Biochemist: The target is the bacterial ribosomal processing cysteine protease Prp: MLEIRILDKKDAICVRAEGHTGYAEEGKDIVCAGVSALLQTLLMWLAEEYGDRLEVEKRKGFLQVTFPAEEKSRFVFSVFLKGLREIERIYSKHLDIKEVKNDV

The starting nanobody, numbered sequentially, is: QVQLQESGGGLVQAGGSLRLSCAASGSLSSYFYMGWYRQAPGKEREFVAAILINGGTFYADSVKGRFTISRDNAKNTVYLQMNSLKPEDTAVYYCAVERPLRLFGLYWGQGTQVTVSS

Structure prediction before any mutation:
Amino acid sequence: MLEIRILDKKDAICVRAEGHTGYAEEGKDIVCAGVSALLQTLLMWLAEEYGDRLEVEKRKGFLQVTFPAEEKSRFVFSVFLKGLREIERIYSKHLDIKEVKNDV
Amino acid sequence: QVQLQESGGGLVQAGGSLRLSCAASGSLSSYFYMGWYRQAPGKEREFVAAILINGGTFYADSVKGRFTISRDNAKNTVYLQMNSLKPEDTAVYYCAVERPLRLFGLYWGQGTQVTVSS
């Protein structure tokens, strides 16, 4: 199971991805490939747009990225989230996405 | 098969500079993420700097303004320019790369020792 947790704050969005999709062997896991394409593309856009305002922690089986929340970043993120939700809908045993709004 | 070879480590006095190199066996354009990590004795391996295939860069707060990551696609080499070195920068430095479509699939080099004396 790959778990994606999205914390939506007023000024920032934090996306945490942890675990493994576990659909198939490494190199043959189409669920991993799809999620990776979306997250890697999002990370490229965030890096170009926000530079040193982007916070990234990356290690084995873990990626956390925190970026400024504004009209532009929310719009772009919503496109990637739509793709991720469709993968989750079809492969629900391998991908779990939770969004959490933080009112504090 | 991914093969990474770091070089450029050594002993340097505080305030000095070193440039680390990471030679990859294949084209750098085949990697999404190219990064440097370091591990001091008794500590966990920590992120230092990374460059994405599109040229985007990231740095740990502890090295911002002192270290610069870059790459030379013609030489299939990633560089870490380390300036204003401090004793706390003493560690084994590891090169790491990640292929497209393989989330969290880092490949590691053997590491190069950097020692900063006061």

Structural biologist: All structures and binding changes here are computed predictions, not laboratory measurements.

Biochemist: Is binding lower or higher after swapping the nanobody's phenylalanine 32 to leucine and leucine 101 to tyrosine?

Structural biologist: Far lower, by prediction. Phe32 in CDR1 packs against the target's Gln40, Leu43 and Met44, and Leu101 in CDR3 against its Ala33 and Ala37. This candidate has no reliable pose to explain the drop, and the starting design remains our reference.

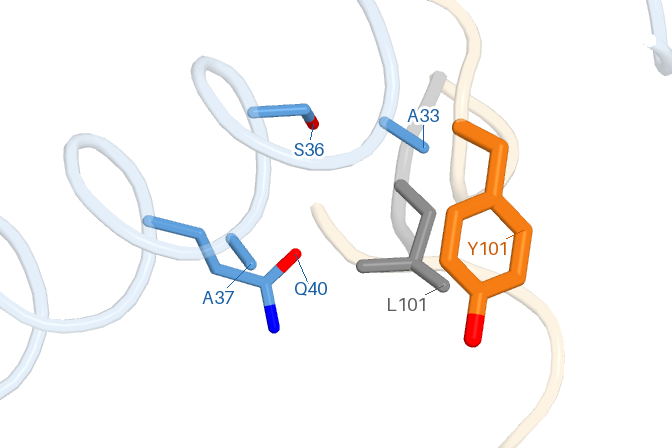
Leucine 101 to tyrosine near target Ala33, Ala37 and Gln40, with the old side chain gray, the new orange and target residues blue. Each close-up shows one of several predicted models, with close polar atoms joined by dashes; a bond that most other predictions lack is treated as absent in the text.

Biochemist: With phenylalanine 32 to tryptophan and asparagine 54 to leucine, would binding suffer?

Structural biologist: No, it is predicted to hold steady, so the reference stays. Trp32 keeps target Gln40 and Leu43 but leaves Met44. Leu54 in CDR2 still touches Met44, without asparagine's hydrogen bond to its backbone. A new salt bridge from binder Arg102 to target Glu26 may compensate.

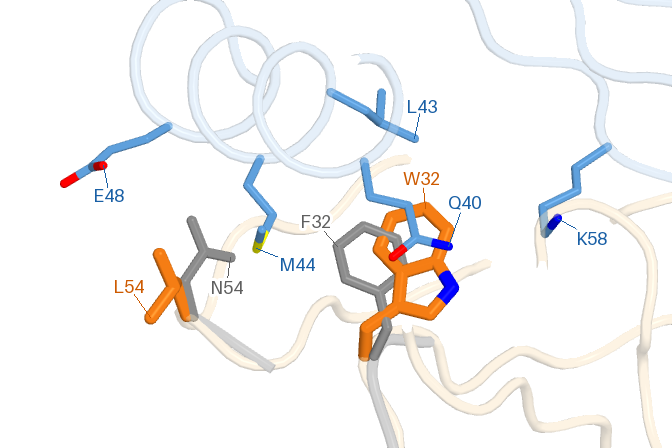
Phenylalanine 32 to tryptophan and asparagine 54 to leucine, near target Gln40, Leu43 and Met44.

Biochemist: Could tyrosine 33 to glutamine with phenylalanine 58 to tryptophan give a tighter hold?

Structural biologist: No, a looser modelled hold. Gln33 still packs against target Lys58 and adds a hydrogen bond, but binder Tyr37 loses its bond to that lysine's backbone. In CDR2, Phe58 covers target Leu43, Ala47, Leu54 and Val56, whereas Trp58 keeps only Val56, perhaps being too bulky.

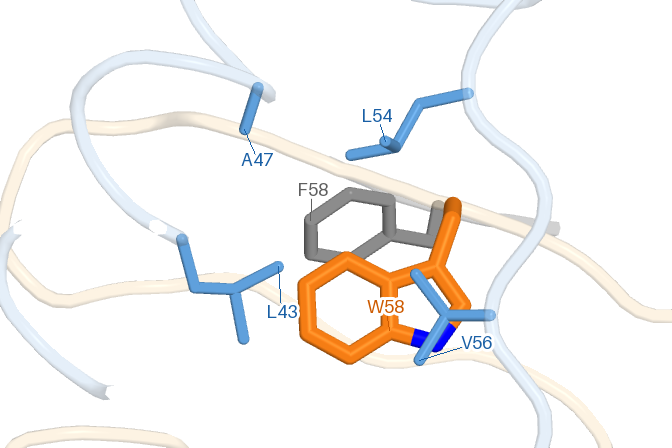
Phenylalanine 58 to tryptophan, near target Leu43, Ala47, Leu54 and Val56.

Biochemist: Would phenylalanine 58 to leucine with leucine 101 to tryptophan make a stronger or weaker candidate?

Structural biologist: Neither; the predictions look equivalent, and the reference stands. Leu58 retains the greasy target patch except Leu54. Trp101 gives up target Ala33 but keeps Ala37 and the backbone hydrogen bond to Gln40.

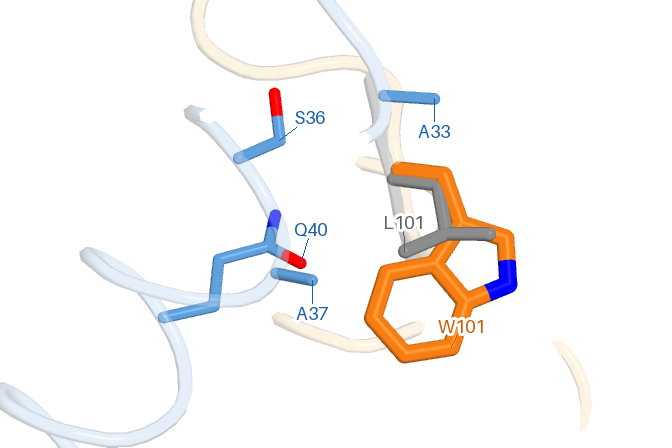
Leucine 101 to tryptophan, near target Ala33, Ala37 and Gln40.

Biochemist: Is binding lower or higher after leucine 101 to phenylalanine and phenylalanine 104 to lysine?

Structural biologist: Lower, as computed. Phe101 loses only target Ala33. Phe104 in CDR3 nestles among the target's Leu2, Ala17, Gly61, Phe62 and Leu63, while Lys104 abandons them for Glu26. Vacating that hydrophobic pocket is the likelier cost.

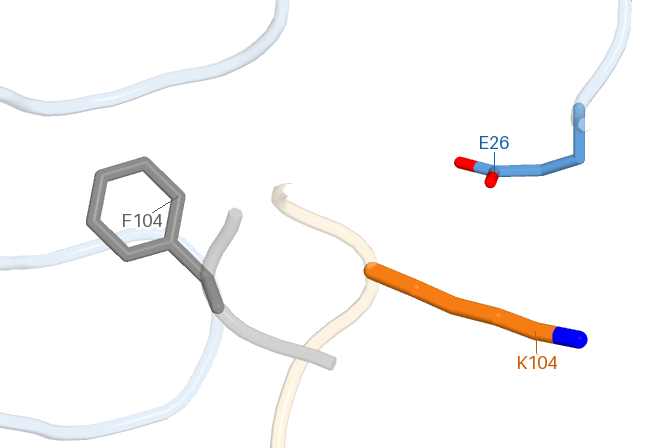
Phenylalanine 104 to lysine near target Glu26, with the old binder laid onto the new pose.

Biochemist: Would binding suffer with asparagine 54 to lysine and phenylalanine 104 to isoleucine?

Structural biologist: Yes, predicted binding suffers badly, and no dependable pose emerges. Isoleucine may fill the pocket less well than a flat ring, but replacing Asn54, which bonds to target Met44, could also contribute.

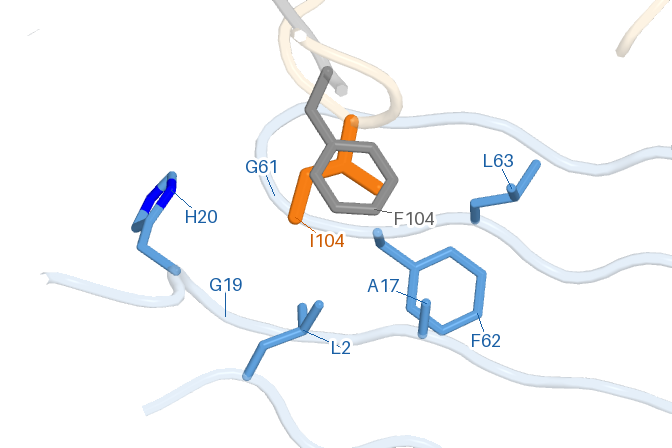
Phenylalanine 104 to isoleucine, near target Leu2, Ala17, Phe62 and Leu63.

Biochemist: Could phenylalanine 32 to leucine with phenylalanine 104 to aspartate tighten the hold?

Structural biologist: No, the expected hold is far looser, with the binder's placement uncertain. Both aromatic contacts are replaced at once, and a carboxylate probably suits the greasy pocket poorly.

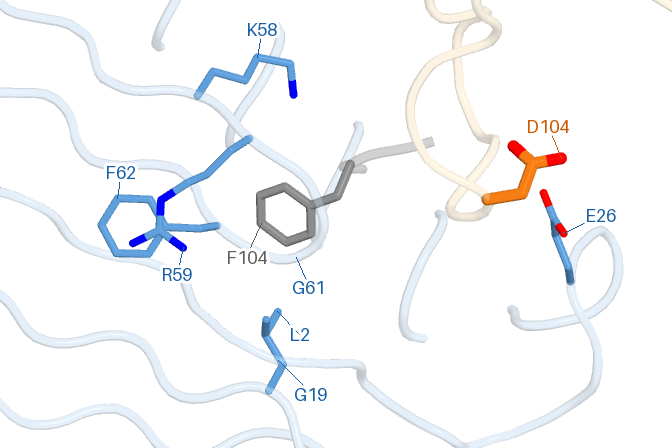
Phenylalanine 104 to aspartate near target Leu2, Gly61 and Phe62, with the variant laid onto the reference pose.

Biochemist: Is a candidate with glycine 56 to alanine and leucine 106 to glutamate stronger or weaker?

Structural biologist: Stronger, the prediction suggests, and it becomes the reference. Both old residues only graze the target. Now Ala56 in CDR2 rests its methyl on target Ala47, and Glu106 in CDR3 forms a salt bridge with target Lys58. Either could account for the gain.

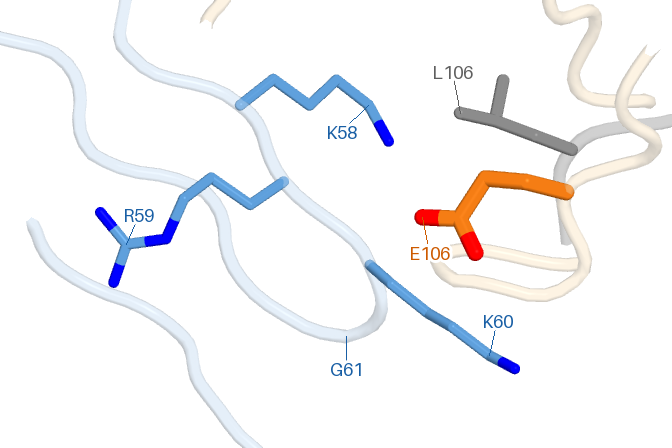
Leucine 106 to glutamate, near target Lys58 and Lys60.

Biochemist: Is binding lower or higher after isoleucine 53 to threonine and glutamate 106 to glutamine?

Structural biologist: Predicted to be lower. Position 53 just brushes target Met44 either way, while neutral Gln106 loses the salt bridge to target Lys58. That suggests the charge helps, though binder Phe32 and Phe104 also shed some packing.

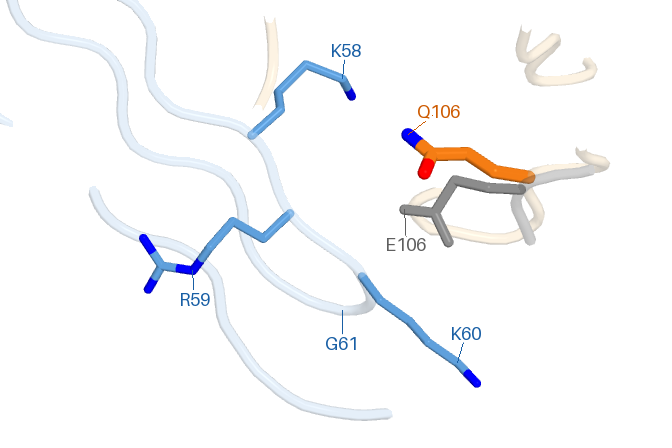
Glutamate 106 to glutamine, near target Lys58 and Lys60.

Biochemist: With phenylalanine 58 to isoleucine and leucine 103 to proline, would binding suffer?

Structural biologist: Yes, in the model. Ile58 keeps target Val56 but loses Ala47 and Leu54. Pro103 in CDR3 packs against target Cys32 and Ser36, but loses leucine's backbone hydrogen bond to Ser36, plausibly because proline has no amide hydrogen.

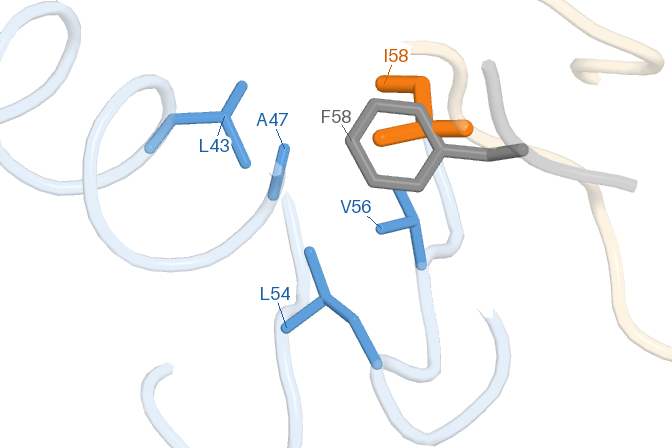
Phenylalanine 58 to isoleucine, near target Ala47, Leu54 and Val56.

Biochemist: Could phenylalanine 58 to glutamate alone give a tighter hold?

Structural biologist: No, a much looser one is predicted, with no trustworthy pose. Here a single swap is responsible, presumably by putting charge against the target's nonpolar Ala47, Leu54 and Val56.

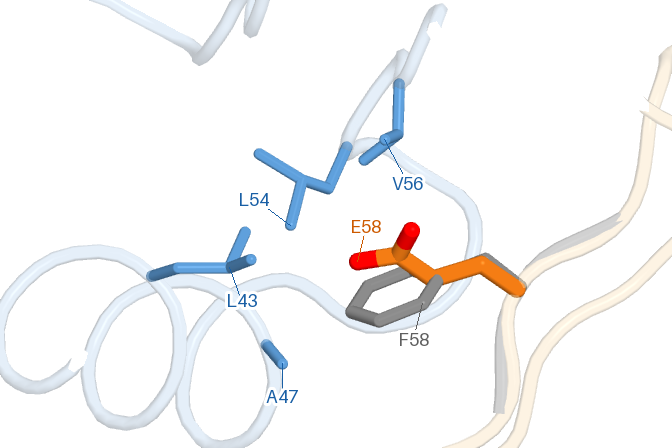
Phenylalanine 58 to glutamate near target Ala47, Leu54 and Val56, with the variant laid onto the reference pose.

Biochemist: Would leucine 101 to isoleucine with arginine 102 to threonine be stronger or weaker?

Structural biologist: Weaker, as modelled. Ile101 keeps target Ala33 and the Gln40 bond but loses Ala37. Thr102, like the arginine, merely skims the target. Binder Glu98 loses its own hydrogen bond to Gln40, but these shifts leave the cause unclear.

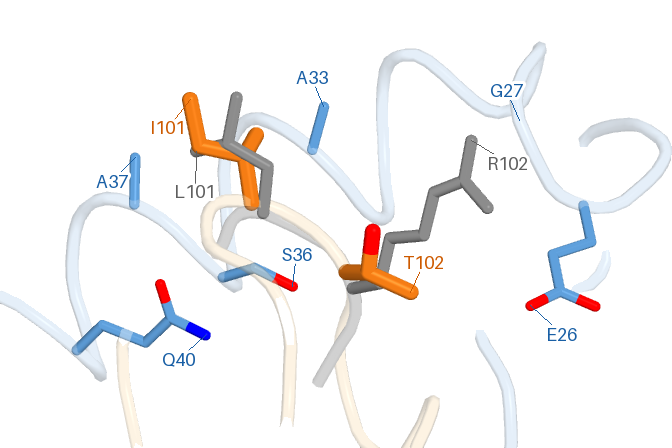
Leucine 101 to isoleucine and arginine 102 to threonine, near target Glu26, Ala33, Ala37 and Gln40.

Biochemist: Is binding lower or higher after tyrosine 33 to arginine and phenylalanine 58 to isoleucine?

Structural biologist: Much lower, by prediction, and the pose is unresolved. Arginine might repel target Lys58, where the tyrosine packs, and isoleucine has already shown poorer coverage of its patch.

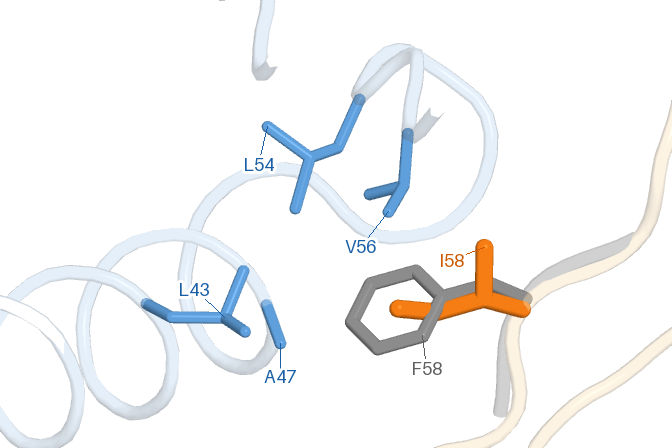
Phenylalanine 58 to isoleucine near target Ala47, Leu54 and Val56, with the variant laid onto the reference pose.

Biochemist: Would binding suffer with glycine 105 to tyrosine?

Structural biologist: No, predicted binding actually improves, making this the reference. Gly105 in CDR3 has no lasting target contact, whereas Tyr105 packs against the target's His20, Glu26 and Cys32, apparently covering unused surface. Binder Arg102 also gains a salt bridge to Glu26, though Ala56 slips off target Ala47.

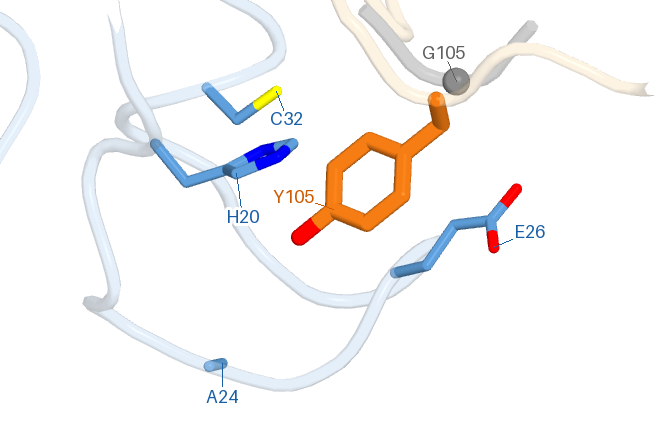
Glycine 105 to tyrosine, near target His20, Glu26 and Cys32.

Biochemist: Could tyrosine 33 to tryptophan with phenylalanine 58 to leucine tighten the hold?

Structural biologist: Yes, the computed hold is tighter, and both swaps enter the reference. Trp33 keeps target Lys58 and also reaches Leu43, while Leu58 retains target Ala47 and Val56, losing Leu54. The larger ring may help, but neither swap is isolated. The gain comes despite Glu106 losing its salt bridge.

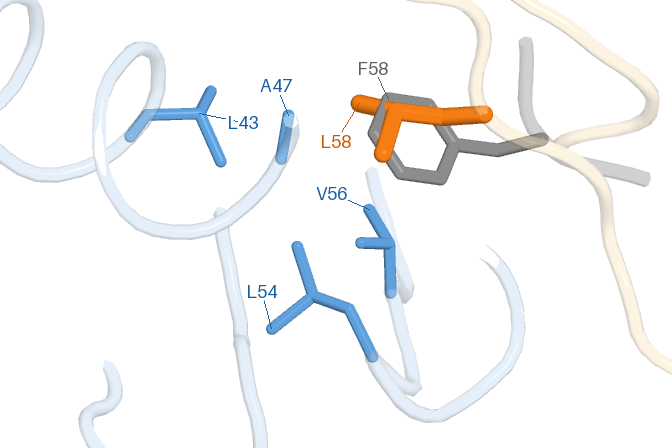
Phenylalanine 58 to leucine, near target Ala47, Leu54 and Val56.

Biochemist: Would phenylalanine 32 to leucine with leucine 58 to glycine make a stronger or weaker candidate?

Structural biologist: Far weaker, by prediction. Leu32 still meets target Gln40, Leu43 and Met44, but Gly58 leaves Ala47 and Val56, and the binder's Trp33, Phe47 and Leu52 lose packing too. Stripping that hydrophobic cluster probably matters, although every candidate with Leu32 fares badly.

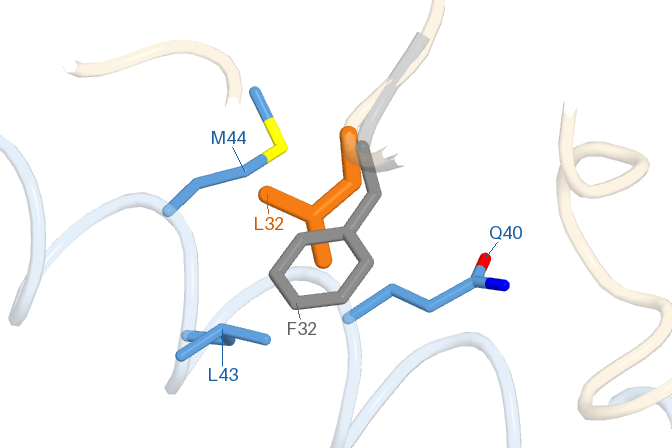
Phenylalanine 32 to leucine near target Gln40, Leu43 and Met44, with the old binder laid onto the new pose.

Biochemist: Which design is best overall?

Structural biologist: The one carrying Trp33, Ala56, Leu58, Tyr105 and Glu106, with a confidently modelled interface and far better predicted binding than the start: QVQLQESGGGLVQAGGSLRLSCAASGSLSSYFWMGWYRQAPGKEREFVAAILINGATLYADSVKGRFTISRDNAKNTVYLQMNSLKPEDTAVYYCAVERPLRLFYEYWGQGTQVTVSS

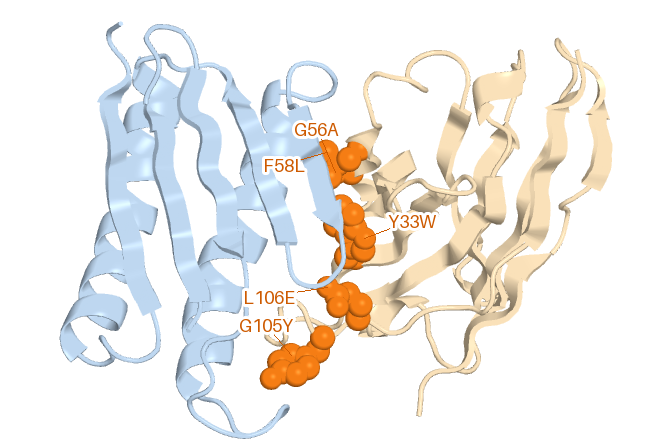
The final complex, target pale blue and binder pale orange, with side chains that differ from the start as orange spheres.

Biochemist: What does this target want from a binder?

Structural biologist: The predictions favor aromatic and hydrophobic packing with polar contacts around it. In CDR3, they favor Phe104 in the pocket by target Phe62 and Leu63, Tyr105 against His20, Glu26 and Cys32, and leucines at 101 and 103, whose backbones bond to target Gln40 and Ser36. Arg102 pairs with target Glu26 and Glu98 with target Lys58. Glutamate seems to suit 106, which ends up beside target Lys60.

In CDR1, they favor aromatics at 32 and 33, over target Leu43 and its neighbors. At binder position 58, leucine or phenylalanine suits the target's Ala47 and Val56.

They argue most clearly against glutamate at 58. With less certainty, because the swaps come in pairs, they also disfavor glycine, isoleucine or tryptophan there, leucine at 32, glutamine or arginine at 33, proline at 103, and lysine, aspartate or isoleucine at 104.